Q: The target is isoform 2 of signal-transducing adaptor protein 1: MMAKKPPKPAPRRIFQERLKITALPLYFEGFLLVKRSDHQEYKHYWTELRGTTLFFYTDKKSTIYVGKLDIIDLVCLTGQHSTEKNCAKFTLVLPKEEVHVKTENTESGEEWRGFILTVTEVIRFPL

The starting nanobody, numbered sequentially, is: DVQLVESGGGLVQPGGSLRLSCAASESISGINFLAWYRQGPGEQRELVAVITSRGIIIYADSVKGRFTISRDNAKNMVYLLMSNLRPEDTAVYYCNRLRGEPWGQGTQVTVSS

Structure prediction before any mutation:
């Protein structure tokens, strides 16, 4: 059974929610192929890492996310050998799911991994 | 492999300041994620601050507002300016690439009256 899309919020609520999201520091953005634990296949998203949250959009021009993933509790970040040329492949291991990721290219893969590790390590390990 | 050598540590009173330096044996302009770590007595090494080649900076919450990381690609230097130091900041401080190896000797910072 496919999950039902939430009803469209009123325009005022959309504006207020966008203000909250854009107030978060944006560390990195780009296209990702993402396979969440309840997905049967990779899905293509414009993705923003803001604070400790990944926001997923259907395209670069979208202002309303279609999914999000808080990674503050990241257990580990694993890599896999990729058979696809010029991409990086890794897995976000969270307490309740594993999220598989393919990046646009190797360079952006290094950026994604670096920022994900940075935000989860510096925030999770206070003195 | 680039070698990173830490210096500038010492004994300082609470509320004081120190500036740590990290000298690289080769150009750091090609190293995106540069970091300071620290390891207190009997503790695991922890990430303190990160600076990217594009100048994006991220701090651990415990040091935000008190520490400033910077990099000088022309001089192959990374710095950590520590202000309003507390006894809890006592540690050996290490400079490295994010998740890099090997580790240098580090530089000891001791905050005590």

A: All structures and outcomes here are computed predictions, untested by experiment.

Q: What happens with the binder swaps F33L, R54K and I58L?

A: Binder Phe33 rests on target Glu111, Gly114 and Phe115, Arg54 forms a salt bridge with target Glu111, and Ile58 touches target Tyr27, Phe115, Thr118 and Val122. With the swaps, the modelled interface deteriorates sharply. No reliable pose emerges, so even conservative changes may upset the fit.

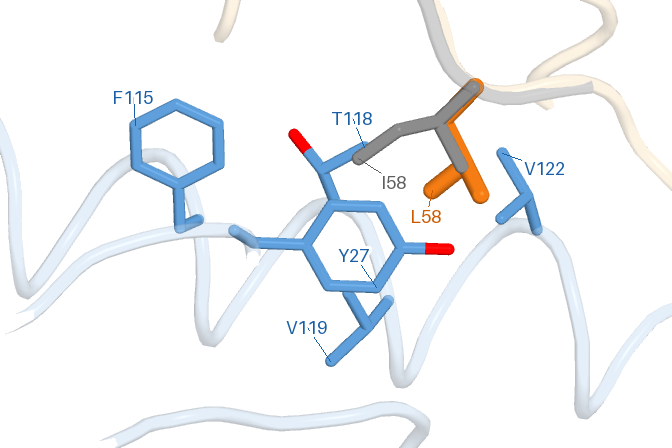
I58L overlaid on the earlier pose, with the old side chain gray, the new one orange, and target residues including Tyr27 and Phe115 blue. Dashes in these pictures mark polar contacts in a single prediction; some don't hold up in repeat predictions, and the text doesn't count them.

Q: What about T52V, I58M and L98Y?

A: Besides Ile58, this replaces binder Thr52 and Leu98, which touch target Phe115 and Gly114 respectively. The modelled interface deteriorates greatly, leaving the binder's placement uncertain. A lost hydroxyl or added bulk could be responsible.

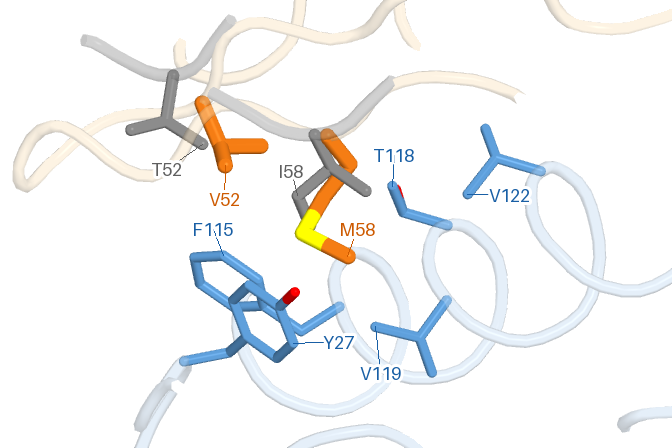
I58M and T52V overlaid on the earlier pose, near target Tyr27 and Phe115.

Q: Binder Asn32 hydrogen-bonds to target Glu111, and Thr52 touches target Phe115. How do N32L and T52H fare?

A: The modelled interface improves, and this becomes the baseline, the design that further swaps build on. Binder Leu32 lies against target Glu110 and Glu111, while His52 keeps the Phe115 contact and hydrogen-bonds to Glu111. The pair plausibly adds packing while preserving a polar partner for that glutamate, though neither swap can be credited alone.

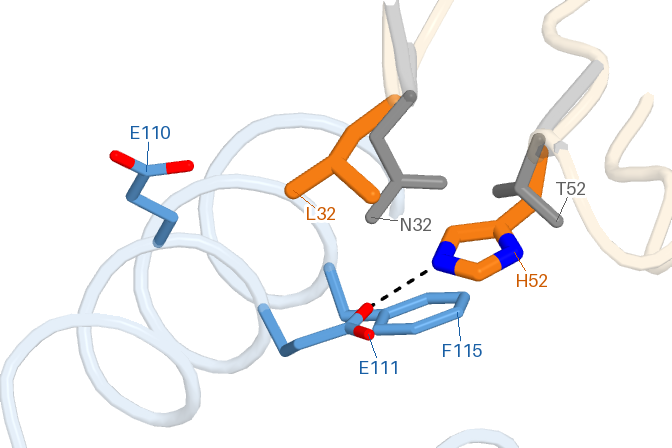
N32L and T52H beside target Glu110, Glu111 and Phe115.

Q: Binder Val50 and Ile58 both touch target Thr118. What do V50L and I58L do?

A: They make the modelled interface deteriorate severely, with no dependable pose. Leucine is larger than valine and branches differently from isoleucine, so either might fit poorly against the target helix.

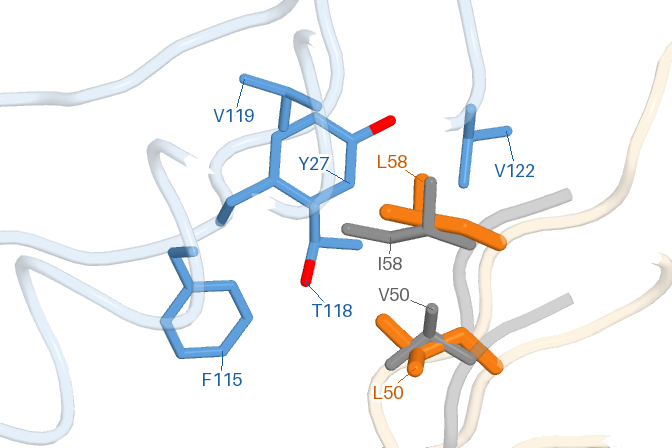
V50L and I58L near target Phe115 and Thr118.

Q: And L32F, where the binder's leucine meets target Glu110 and Glu111?

A: The modelled interface deteriorates. The ring keeps both contacts and also reaches target Glu107, so the contacts alone don't explain it. Perhaps a large aromatic group suits this acidic patch less well.

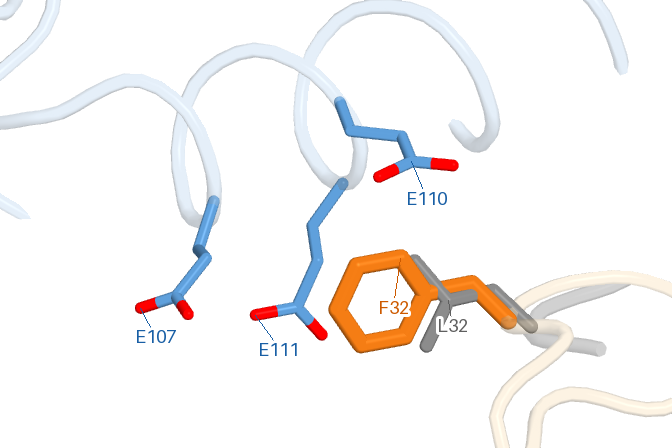
L32F beside target Glu107, Glu110 and Glu111.

Q: What comes of L32D, R54G and I58L?

A: Binder Leu32 and Arg54 both engage target Glu111, while Ile58 sits by target Tyr27 and Phe115. The modelled interface deteriorates steeply, and no pose is trustworthy. Adding an acid near glutamates while removing a positive charge probably hurts, though I58L may contribute.

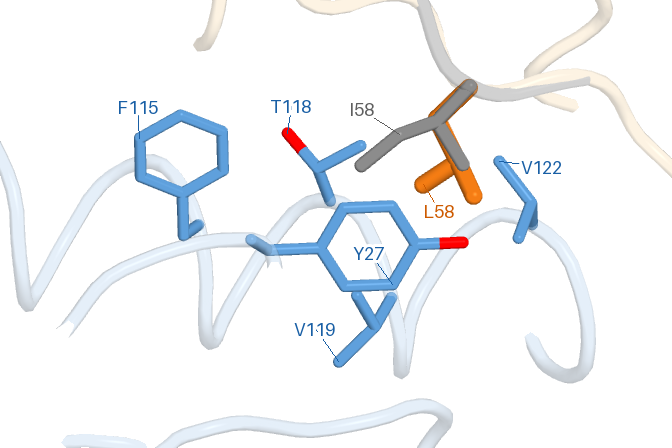
I58L overlaid on the earlier pose, near target Tyr27 and Thr118.

Q: This round pairs L32N with F33L, at neighboring binder positions that both touch target Glu111. What is predicted?

A: A large deterioration of the modelled interface, without a settled pose. The starting binder accommodates Asn32, which casts more suspicion on losing the ring at 33.

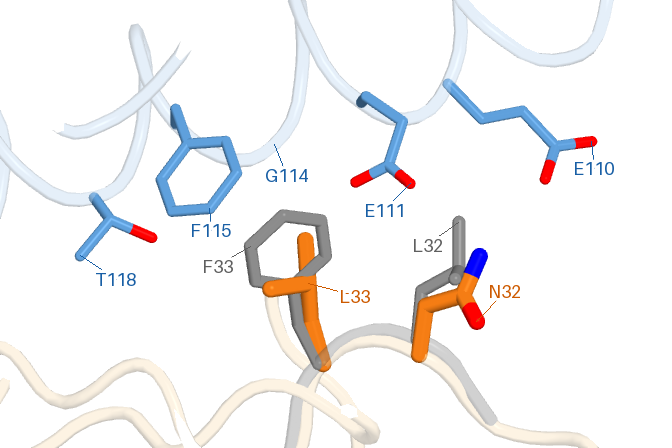
L32N and F33L overlaid on the earlier pose, near target Glu111 and Gly114.

Q: How about I58Y, replacing the isoleucine against target Tyr27, Phe115, Thr118 and Val122?

A: The modelled interface improves, so Tyr58 joins Leu32 and His52 in the baseline. It touches target Tyr27, Thr118, Val119 and Glu121, and hydrogen-bonds to that glutamate. Binder Leu47 also gains contact with target Ile123. Tyrosine likely suits this junction of helix and loop by combining a broad ring with a polar tip.

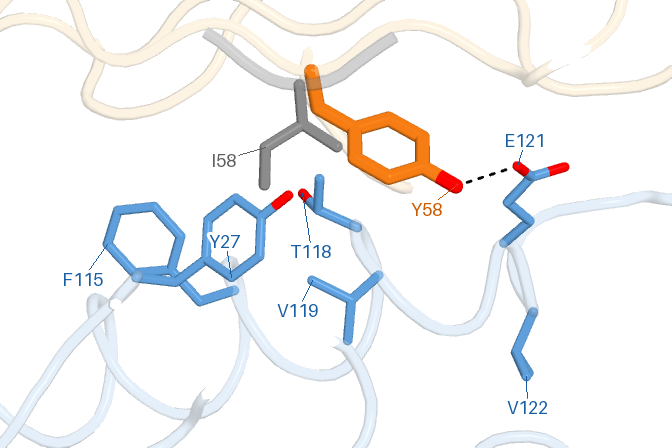
I58Y among target Tyr27, Thr118, Val119 and Glu121.

Q: Binder Ile56 now lies against target Tyr27 and Phe115. What does I56T do?

A: The modelled interface deteriorates markedly, although threonine touches the same residues. A smaller, more polar side chain presumably covers those aromatic rings less well.

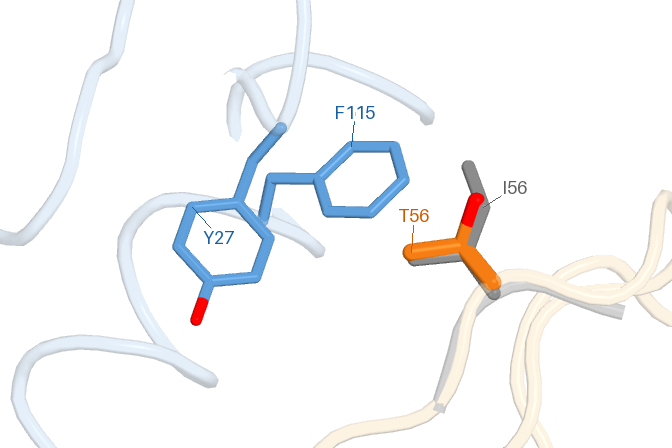
I56T beside target Tyr27 and Phe115.

Q: Suppose I56T comes with E101F, where binder Glu101 has no consistent target contact?

A: Again the modelled interface deteriorates greatly. Neither new residue holds a steady contact, and binder Leu47 loses target Ile123. Since I56T alone does similar damage, this round says little about E101F.

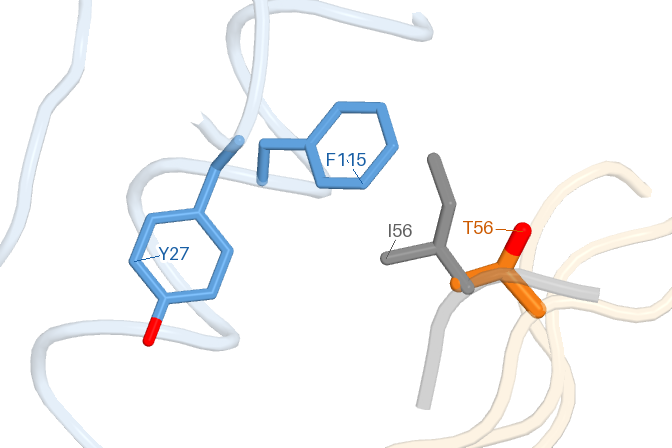
I56T with target Tyr27 and Phe115.

Q: What about R54L, I56V and L98A?

A: Binder Arg54 pairs with target Glu111, Ile56 covers target Tyr27 and Phe115, and Leu98 touches target Gly114. The modelled interface deteriorates drastically, with no reliable pose, plausibly because charge pairing and hydrophobic bulk disappear together.

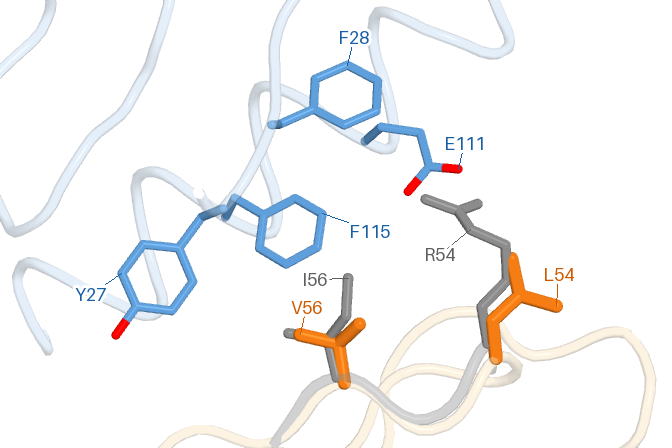
I56V and R54L overlaid on the earlier pose, near target Tyr27, Glu111 and Phe115.

Q: This round combines I56T, at the isoleucine against target Tyr27 and Phe115, with G100A, where binder Gly100 lacks a steady partner. How does it fare?

A: The modelled interface deteriorates relative to the baseline, though less than with I56T alone. Binder Thr56 touches target Tyr27 and Phe115, and binder Arg99 gains target Phe125. The alanine makes no lasting contact, so it may help indirectly by restricting the binder's CDR3 loop.

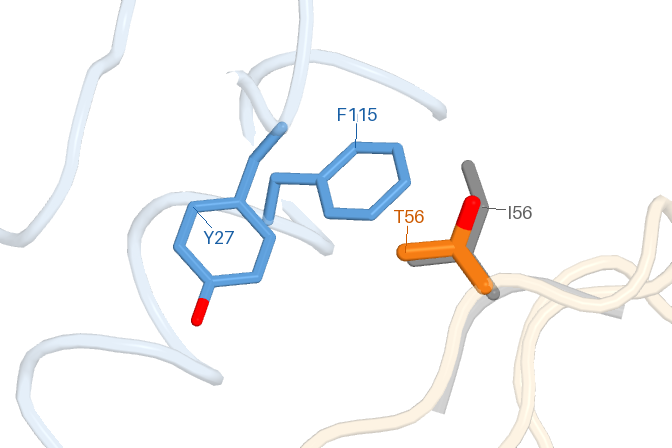
I56T next to target Tyr27 and Phe115.

Q: What does F33L do alone, where the binder's ring covers target Glu111, Gly114 and Phe115?

A: The modelled interface deteriorates sharply, and the pose becomes uncertain. Glycine has no side chain, so target Gly114 probably leaves a shallow hollow that a flat ring fills better than leucine.

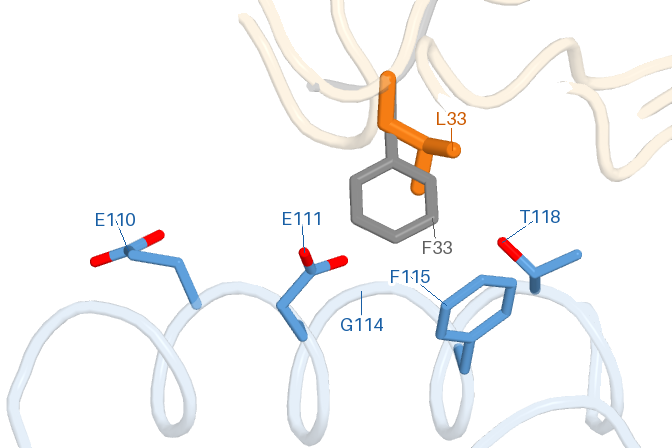
F33L overlaid on the earlier pose, near target Gly114 and Phe115.

Q: Binder His52 and Tyr58 hydrogen-bond to target Glu111 and Glu121 respectively. What follows from H52L and Y58N?

A: A severe deterioration of the modelled interface, with no clear placement. Leucine's side chain cannot hydrogen-bond, and asparagine lacks tyrosine's reach, so both could matter.

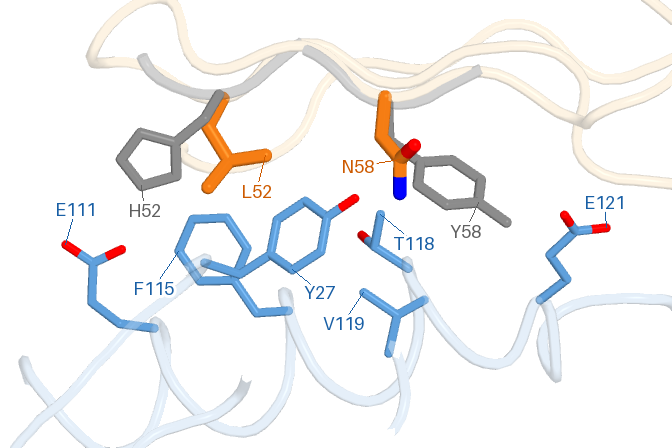
H52L and Y58N overlaid on the earlier pose, near target Glu111 and Glu121.

Q: How do F33N and E101I fare, replacing the ring over target Gly114 and an unengaged glutamate?

A: The modelled interface deteriorates greatly, yielding no dependable pose. Given F33L, losing the ring is the likelier cause.

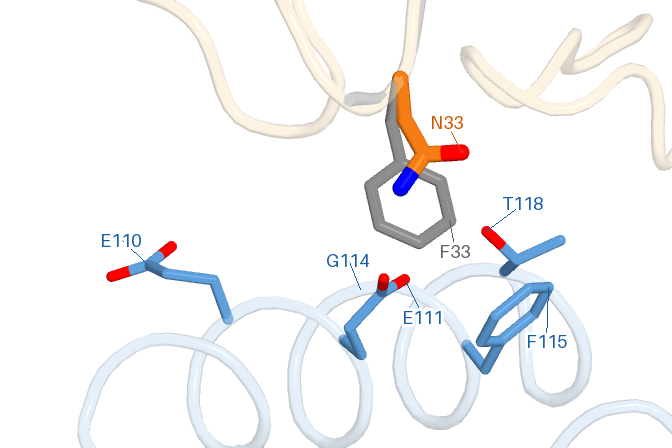
F33N overlaid on the earlier pose, near target Glu111, Gly114 and Phe115.

Q: What about F33I, R54S and L98Y?

A: Binder Phe33 and Leu98 share target Gly114, and Arg54 pairs with target Glu111. Here the modelled interface deteriorates steeply, and the pose is unresolved. A new ring at 98 apparently cannot make up for the lost ring and salt bridge.

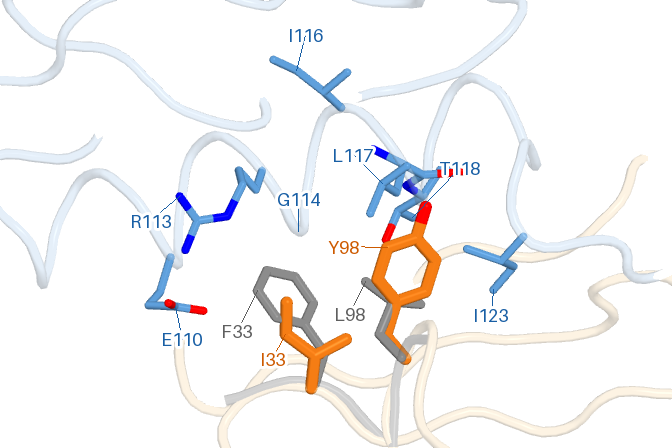
F33I and L98Y overlaid on the earlier pose, near target Gly114 and Leu117.

Q: Binder Tyr58 spans target Tyr27, Thr118, Val119 and Glu121. What happens with Y58Q?

A: The modelled interface deteriorates badly, leaving no credible pose. Glutamine can donate hydrogen bonds, so that ability alone seems insufficient without the ring's shape and packing.

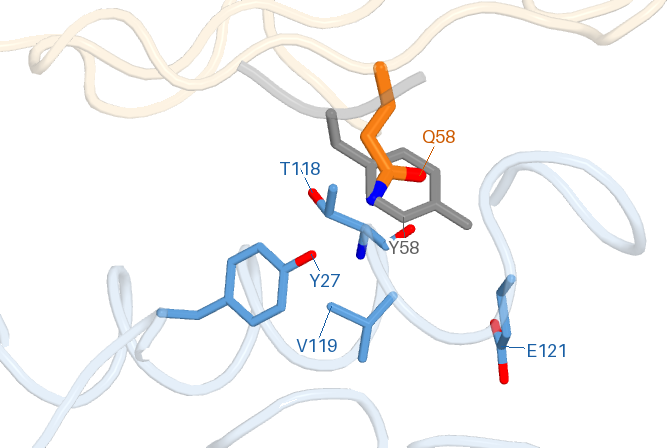
Y58Q near target Tyr27, Val119 and Glu121.

Q: And Y58L, replacing the same tyrosine?

A: The modelled interface deteriorates, less than with glutamine. Leucine retains target Tyr27, Thr118 and Val119 but loses Glu121, and the pose shifts. Binder Leu47 trades target Glu121 and Ile123 for Val122, binder Tyr37 loses Ile123, and binder Arg99 forms a salt bridge with Glu121. Hydrophobic packing seems to do only part of tyrosine's job.

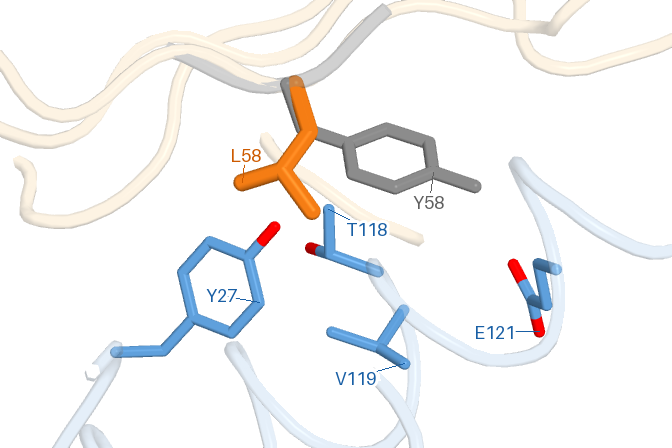
Y58L near target Tyr27, Thr118 and Glu121.

Q: What do R99G, G100A and E101F do together?

A: Binder Arg99 touches target Leu117 and Ile123, while Gly100 and Glu101 have no steady partners. The modelled interface improves, and all three swaps enter the baseline. Binder Phe101 rests on target Pro126, Gly99 and Ala100 just graze target Arg124, and Leu47 loses target Ile123. Aromatic packing against proline may help, as may a reshaped CDR3, but the contributions cannot be separated.

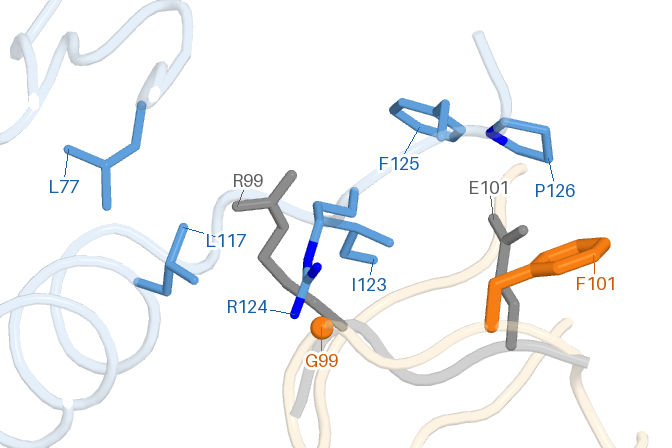
R99G and E101F near target Leu117, Ile123, Arg124 and Pro126.

Q: Which design is best overall?

A: The one carrying N32L, T52H, I58Y, R99G, G100A and E101F. Its modelled interface improves greatly on the start and is confidently predicted. Its sequence is: DVQLVESGGGLVQPGGSLRLSCAASESISGILFLAWYRQGPGEQRELVAVIHSRGIIYYADSVKGRFTISRDNAKNMVYLLMSNLRPEDTAVYYCNRLGAFPWGQGTQVTVSS

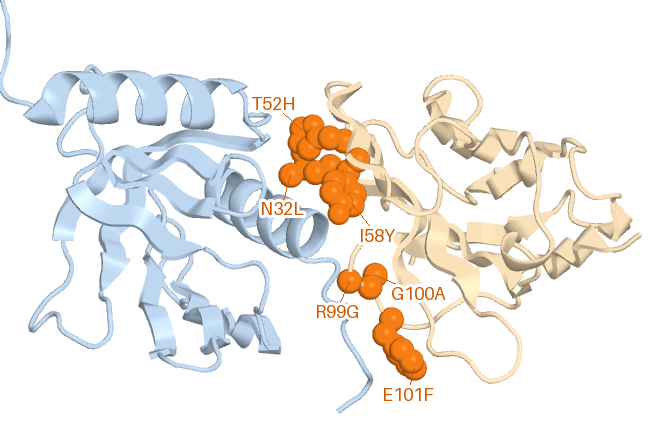
The final complex, with the target pale blue, the binder pale orange and the changed side chains as orange spheres.

Q: What does this target want from a binder?

A: The predictions favor hydrophobic cover over the target helix around Gly114, Phe115 and Thr118, with polar partners for the flanking glutamates. Single swaps give the clearest evidence, supporting the binder's aromatic Phe33, hydrophobic Ile56, and Tyr58 with both its ring and its hydrogen bond to target Glu121.

Combined swaps support binder Leu32 with His52 around target Glu111, and Gly99, Ala100 and Phe101 beside the target loop bearing Pro126. Binder Val50, Arg54 and Leu98 seem worth keeping, though none is changed alone. The predictions disfavor losing the ring at 33, threonine at 56, glutamine or leucine in place of Tyr58, and phenylalanine at 32.